Researcher: The target is a bacterial transcription regulator with an HTH domain.

Target sequence: MQSLNINQTITAWSSIAKNVFVPHTEEEYEYLVNILDSLIDRVGEDETHPLASLMEVIGALIENYENKYIPELL

Starting antibody Fv, with heavy (HC) and light (LC) chains each numbered sequentially: VH: EVQLVESGGGLVKPGGSLRLSCAASGFDFSRDTMSWVRQTPEKRLEWVATISAIGDRTYFPDSVQGRFTISRDNAKNSLYLQMNSLRAEDTAVYYCARGIPYIPRGPFSSWGQGTTVTVSS VL: DIVMTQTPLSLSVTPGQPASISCKSSQSLRPGSRKSLLNWYLQKPGQSPQLLIYLASYRASGVPDRFSGSGSGTDFTLKISRVEAEDVGVYYCLQTFKYPPTFGGGTKVEIK

Every structure and outcome here is a model's prediction, not a laboratory measurement.

Does the first mutant, LC p.Arg34Ser, p.Tyr58Gly and p.Lys98Pro, push predicted affinity up or down?

Modeller: Down. LC Arg34 lies against target Tyr29 and Val33 and pairs with Glu66; serine instead hydrogen-bonds to target Asp37. LC Gly58 has no side chain to cover target Ile40, and LC Pro98 gives up target Pro71. New salt bridges form elsewhere, but probably cannot repay the lost packing.

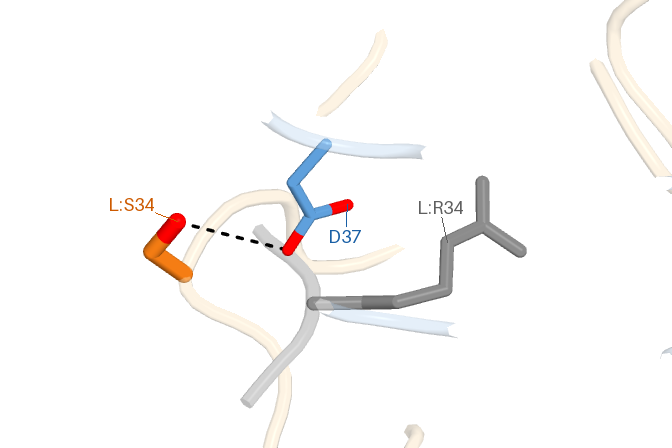
LC p.Arg34Ser near target Asp37, with the old binder laid onto the new pose; close-ups show old side chains gray, new ones orange and target residues blue. These views use one predicted model apiece and draw its polar contacts as dashes; a bond that most other predictions lack is treated as absent in the text.

Researcher: With HC p.Pro104Asn, HC p.Arg105Tyr and LC p.Tyr58Phe, is the binder predicted to become less sticky?

Modeller: Yes, much less. In the parent sequence, HC Pro104 rests against target Gly59, Ile62 and Glu63, and HC Arg105 pairs with Glu66. Removing a rigid residue and a positive charge could unsettle CDR-H3, but the mutant cannot be placed reliably, so its contacts are unknown.

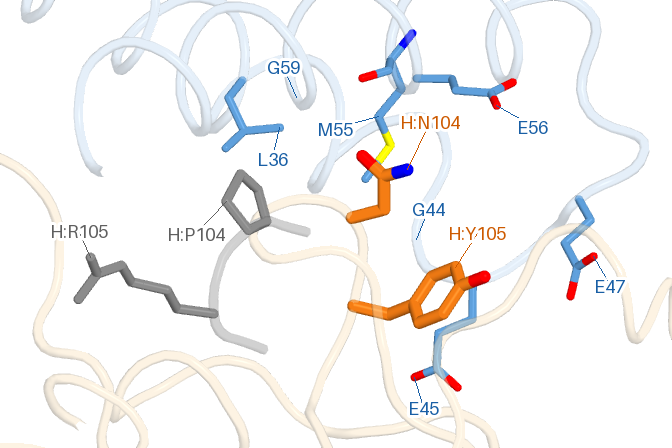
HC p.Pro104Asn and p.Arg105Tyr laid onto the earlier pose, with target residues including Met55, Glu56 and Gly59.

Researcher: Would HC p.Arg31Lys be expected to bind less well than the parent sequence?

Modeller: No, about as well. The CDR-H1 arginine forms a salt bridge with target Glu56, which lysine only grazes. That bridge seems to contribute little.

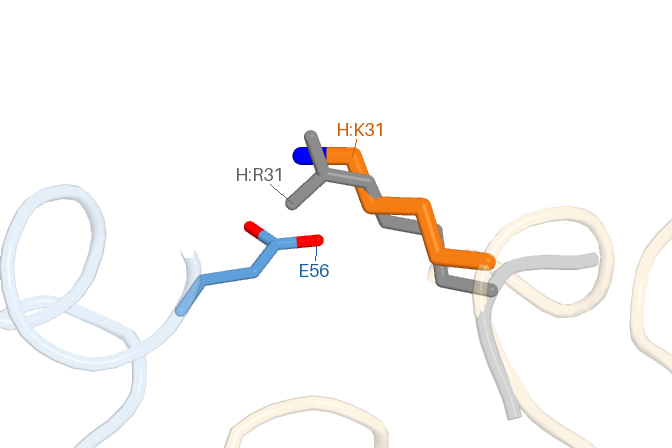
HC p.Arg31Lys beside target Glu56.

Researcher: Does LC p.Ser33Asn hurt predicted binding?

Modeller: No, it helps greatly, and this mutant becomes the parent sequence. The CDR-L1 serine merely touches target Glu30. Asparagine keeps that contact, reaches Val33, and hydrogen-bonds to Asn34 and the Glu30 backbone. Its longer, neutral amide apparently fits this helix well.

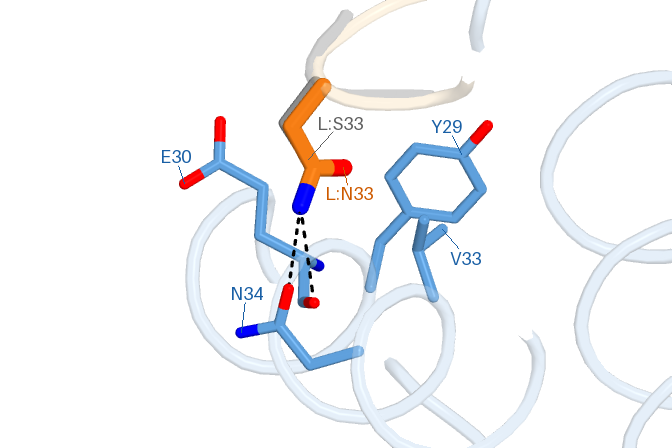
LC p.Ser33Asn with target Tyr29, Glu30, Val33 and Asn34.

Researcher: How would you classify the modelled effect of HC p.Asp56Gly, HC p.Tyr102Trp and LC p.Lys35Arg: enhancing, neutral or detrimental?

Modeller: Neutral. In CDR-H3, tryptophan keeps tyrosine's contacts with target Ala52, Met55 and Glu56, adds Leu36 and the loop from Glu45 to Glu47, and bonds to the Gly44 backbone. However, LC Arg35 loses lysine's salt bridge to target Asp37, perhaps cancelling that gain. HC position 56 makes no lasting contact either way.

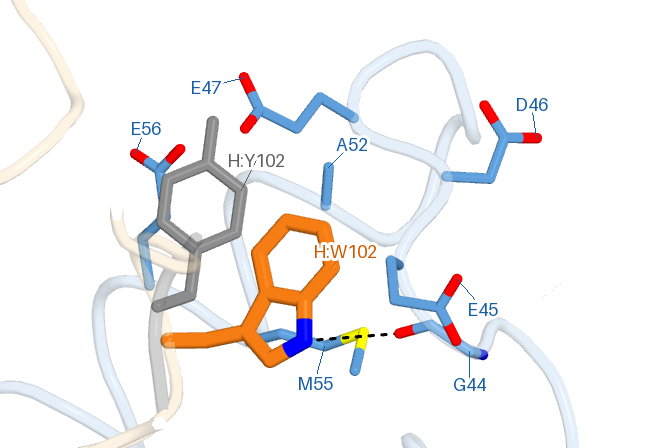
HC p.Tyr102Trp among target Gly44 to Glu47, Ala52, Met55 and Glu56.

Researcher: Is HC p.Phe27Arg with HC p.Arg105Phe and LC p.Ala60Ser a predicted upgrade?

Modeller: No, a large downgrade. HC Arg27 gains a salt bridge to target Glu47, and LC Ser60 a hydrogen bond to Glu45. But HC Phe105, although it lies against target Glu66, Leu73 and Leu74, cannot keep arginine's bridge to Glu66 or bond to Asn67. That loss is a plausible cause.

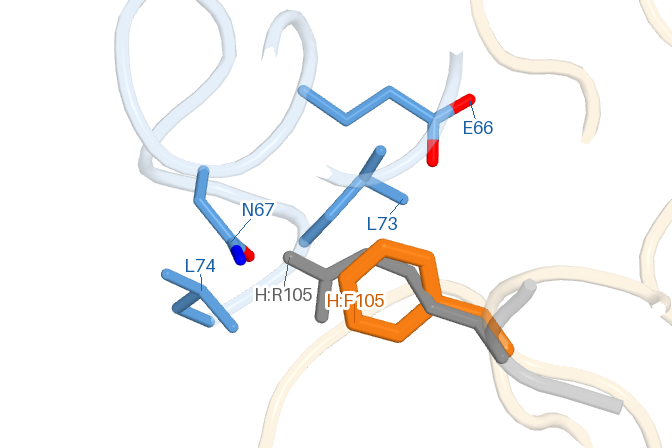
HC p.Arg105Phe with target Glu66, Asn67, Leu73 and Leu74.

Researcher: Which way do HC p.Ile100Thr, LC p.Pro31Gly and LC p.Tyr54Arg move computed affinity?

Modeller: Neither way, it seems. HC Thr100 lets go of target Glu45 and LC Gly31 of Leu73, while framework LC Arg54 leans on Glu45 as tyrosine does. The lost contacts may be minor, or offset by new ones such as LC Leu55 against target Ile40.

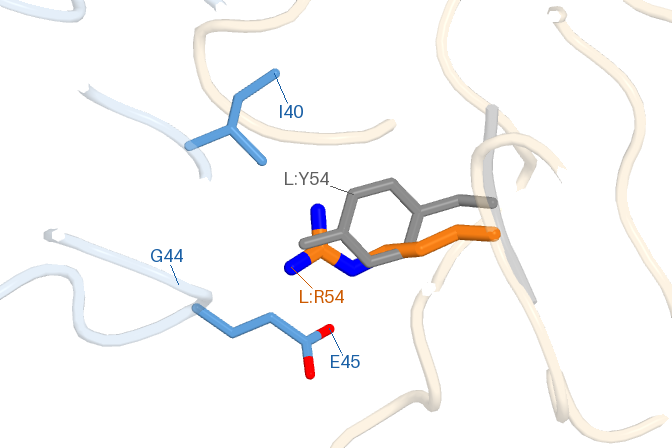
LC p.Tyr54Arg with target Ile40, Gly44 and Glu45.

Researcher: Do LC p.Asn33Asp, p.Tyr58Arg and p.Phe97Met make the modelled binder less sticky?

Modeller: Yes, far less. LC Asp33 loses the amide's hydrogen bonds and puts a negative charge near target Glu26 and Glu30, so repulsion is likely. LC Met97 keeps target Leu73 but loses Glu72. LC Arg58 gains a salt bridge to target Asp41, without rescuing the mutant.

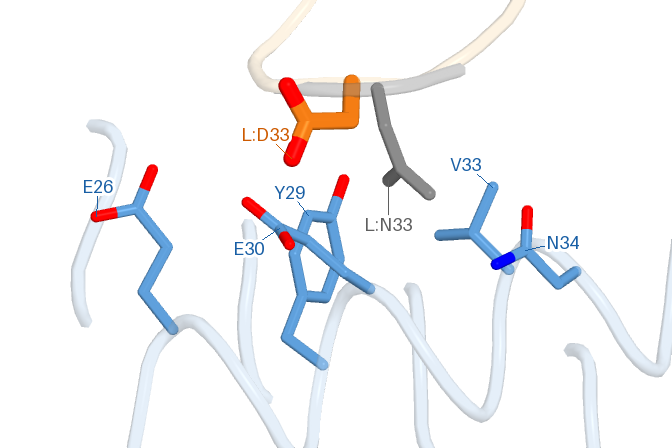
LC p.Asn33Asp with target Glu26, Glu30, Val33 and Asn34.

Researcher: Should we expect weaker binding from HC p.Arg31Phe, LC p.Tyr54Val and LC p.Lys98Arg?

Modeller: Yes, much weaker. In the parent sequence these positions meet target Glu56, Glu45 and Leu73, respectively. The model finds no dependable placement for the mutant, so contacts cannot explain the drop.

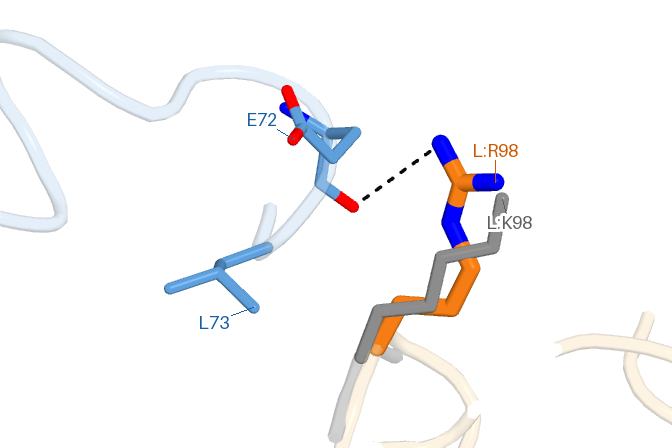
LC p.Lys98Arg with target Glu72 and Leu73.

Researcher: Do HC p.Tyr102Ile, LC p.Lys35Asn and LC p.Leu55Gln harm predicted binding?

Modeller: Yes, badly. HC Ile102 keeps only target Met55, losing Ala52 and Glu56, and neighbouring HC Ile103 leaves Ile40. Neutral LC Asn35 cannot form the salt bridge to target Asp37, and LC Gln55 only brushes the surface. Losing both the ring and the charge probably matters.

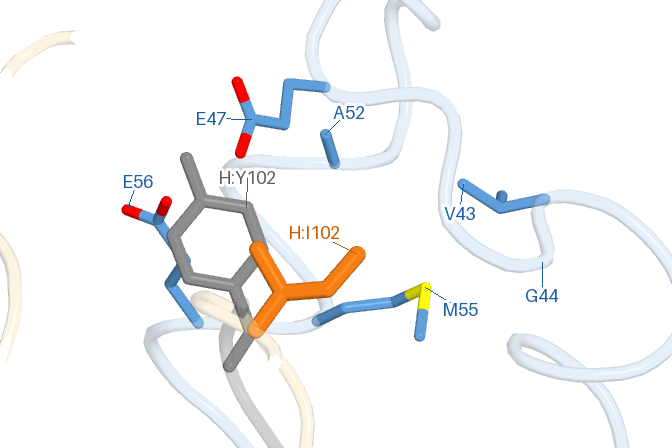
HC p.Tyr102Ile with target residues including Ala52, Met55 and Glu56.

Researcher: Are HC p.Phe27Ala, HC p.Arg105Gln and LC p.Ser61Asn together enhancing, neutral or detrimental in the prediction?

Modeller: Detrimental. HC Gln105 shifts to target Leu74, abandoning Glu66, Asn67 and Leu73, and other CDR-H3 contacts loosen. HC Ala27 loses only a faint contact, and LC Asn61 keeps its backbone bond to target Glu45. Suspicion again falls on the missing arginine.

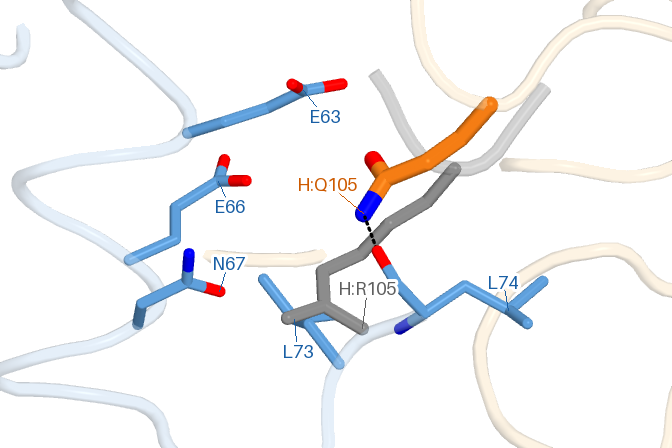
HC p.Arg105Gln with target Glu66, Asn67, Leu73 and Leu74.

Researcher: Is HC p.Tyr102Trp with LC p.Pro31His and LC p.Lys35Arg an expected upgrade?

Modeller: Yes, and it becomes the parent sequence. HC Trp102 again spreads between the target's loop and helices, now reaching Ile40 too, and LC Arg35 holds the bridge to Asp37 this time. LC His31 trades proline's contact with target Leu73 for Tyr29, Ile70 and a hydrogen bond to Glu26. The other two mutations were neutral alongside HC p.Asp56Gly, which points to histidine without isolating it.

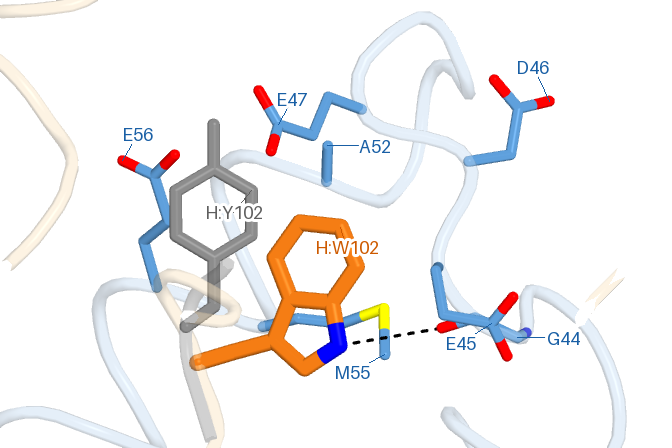
HC p.Tyr102Trp with target Gly44 to Glu47, Ala52, Met55 and Glu56.

Researcher: Do HC p.Arg98Ser, LC p.Tyr58His and LC p.Ala60Val send predicted affinity up or down?

Modeller: Up, and all three join the parent sequence. HC Ser98 gives up a salt bridge to target Glu47, LC His58 keeps Ile40 but drops tyrosine's bonds to Asp37 and Asp41, and LC Val60 stays marginal. Those changes don't explain a gain. Possibly the smaller ring makes room for LC Arg35, which now bridges both target aspartates.

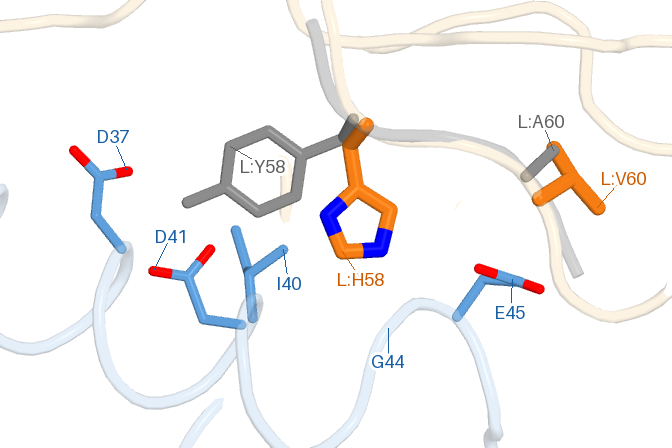
LC p.Tyr58His and p.Ala60Val with target Asp37, Ile40, Asp41 and Glu45.

Researcher: With LC p.Asn33Asp, p.Arg35Pro and p.Ser61Trp, does computed stickiness fall?

Modeller: Yes, it falls. LC Asp33 keeps a bond to target Asn34 but again brings a like charge near Glu30. LC Pro35 forfeits both salt bridges, while LC Trp61 preserves the backbone bond to target Glu45. CDR-L1 probably now matches the acidic surface less well.

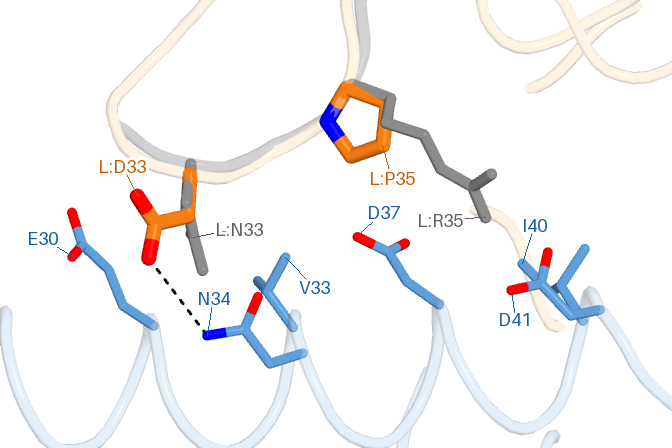
LC p.Asn33Asp and p.Arg35Pro with target Glu30, Asn34, Asp37 and Asp41.

Researcher: Would HC p.Tyr59Trp, HC p.Pro104Leu and LC p.Asn33Gln be expected to bind less well?

Modeller: Yes, far less well, and the mutant's position on the target is uncertain. HC Tyr59 only skims target Leu74, so the likelier causes are losing HC Pro104 against target Ile62 and Glu63, or lengthening the well-fitted LC Asn33.

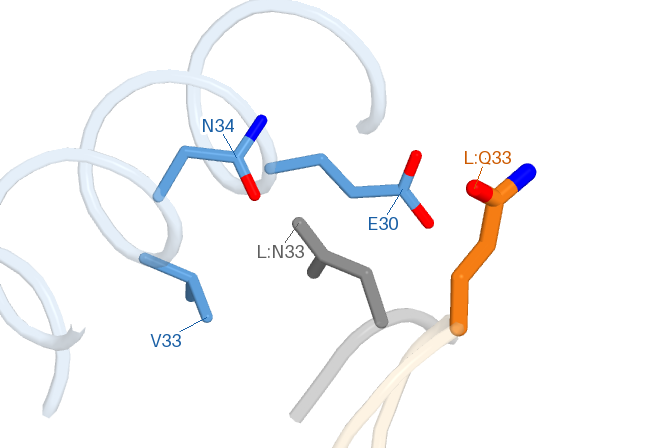
LC p.Asn33Gln laid onto the earlier pose, with target Glu30, Val33 and Asn34.

Researcher: Do HC p.Trp102Tyr, LC p.Asn33Ser and LC p.Arg35Lys hurt modelled binding?

Modeller: Yes, they do. HC Tyr102 bonds to the target loop's backbone but misses Leu36 and Ile40. LC Ser33 bonds to target Glu30 but loses Val33 and Asn34, and LC Lys35 bridges only Asp41. Of these reversals, only LC position 33 has been compared alone, and there asparagine was favoured.

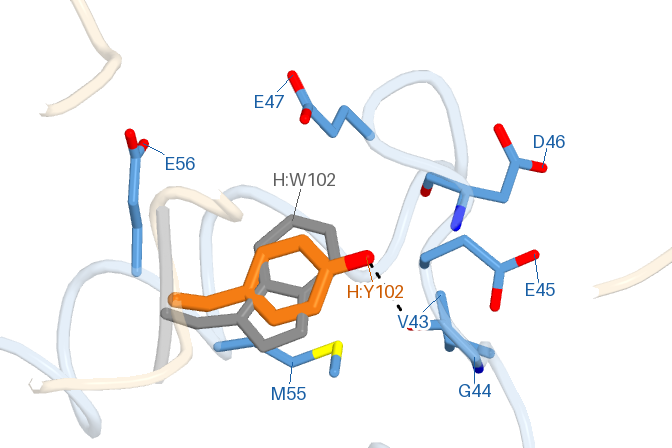
HC p.Trp102Tyr with target Val43 to Glu47, Met55 and Glu56.

Researcher: Which design is best overall?

Modeller: The one carrying HC p.Arg98Ser and p.Tyr102Trp with LC p.Pro31His, p.Ser33Asn, p.Lys35Arg, p.Tyr58His and p.Ala60Val. It is predicted to bind far better than the start, with a confidently modelled interface.

Final sequence: VH: EVQLVESGGGLVKPGGSLRLSCAASGFDFSRDTMSWVRQTPEKRLEWVATISAIGDRTYFPDSVQGRFTISRDNAKNSLYLQMNSLRAEDTAVYYCASGIPWIPRGPFSSWGQGTTVTVSS VL: DIVMTQTPLSLSVTPGQPASISCKSSQSLRHGNRRSLLNWYLQKPGQSPQLLIYLASHRVSGVPDRFSGSGSGTDFTLKISRVEAEDVGVYYCLQTFKYPPTFGGGTKVEIK

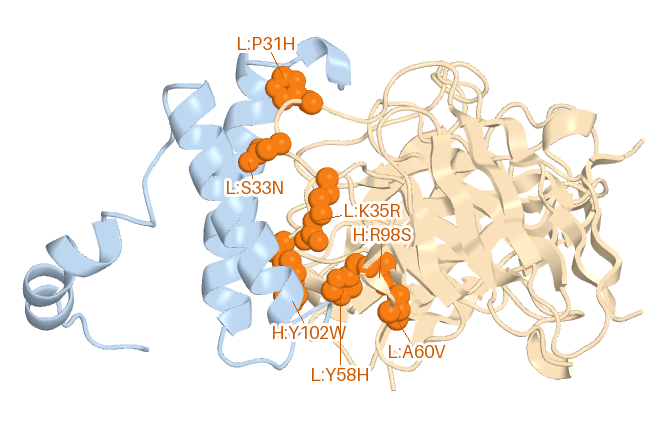
The final complex, target pale blue and binder pale orange, with side chains that differ from the start as orange spheres.

Researcher: What does this target want from a binder?

Modeller: The predictions favour a neutral amide, asparagine, at LC 33 against target Glu30, Val33 and Asn34; this is the only gain traced to a single mutation. From the combined mutants, they favour a large aromatic at HC 102 among target Leu36, Ile40 and Met55, proline at HC 104 against Ile62, and histidine at LC 31 near Glu26 and Tyr29. Arginines suit HC 105 and LC 34, facing target Glu66, and LC 35, facing Asp37 and Asp41.

They disfavour negative charge at LC 33, losing the ring at HC 102, and replacing HC Pro104 or those three arginines. Yet not every salt bridge matters on this acidic target: those to Glu47 and Glu56 can be lost without a net predicted cost.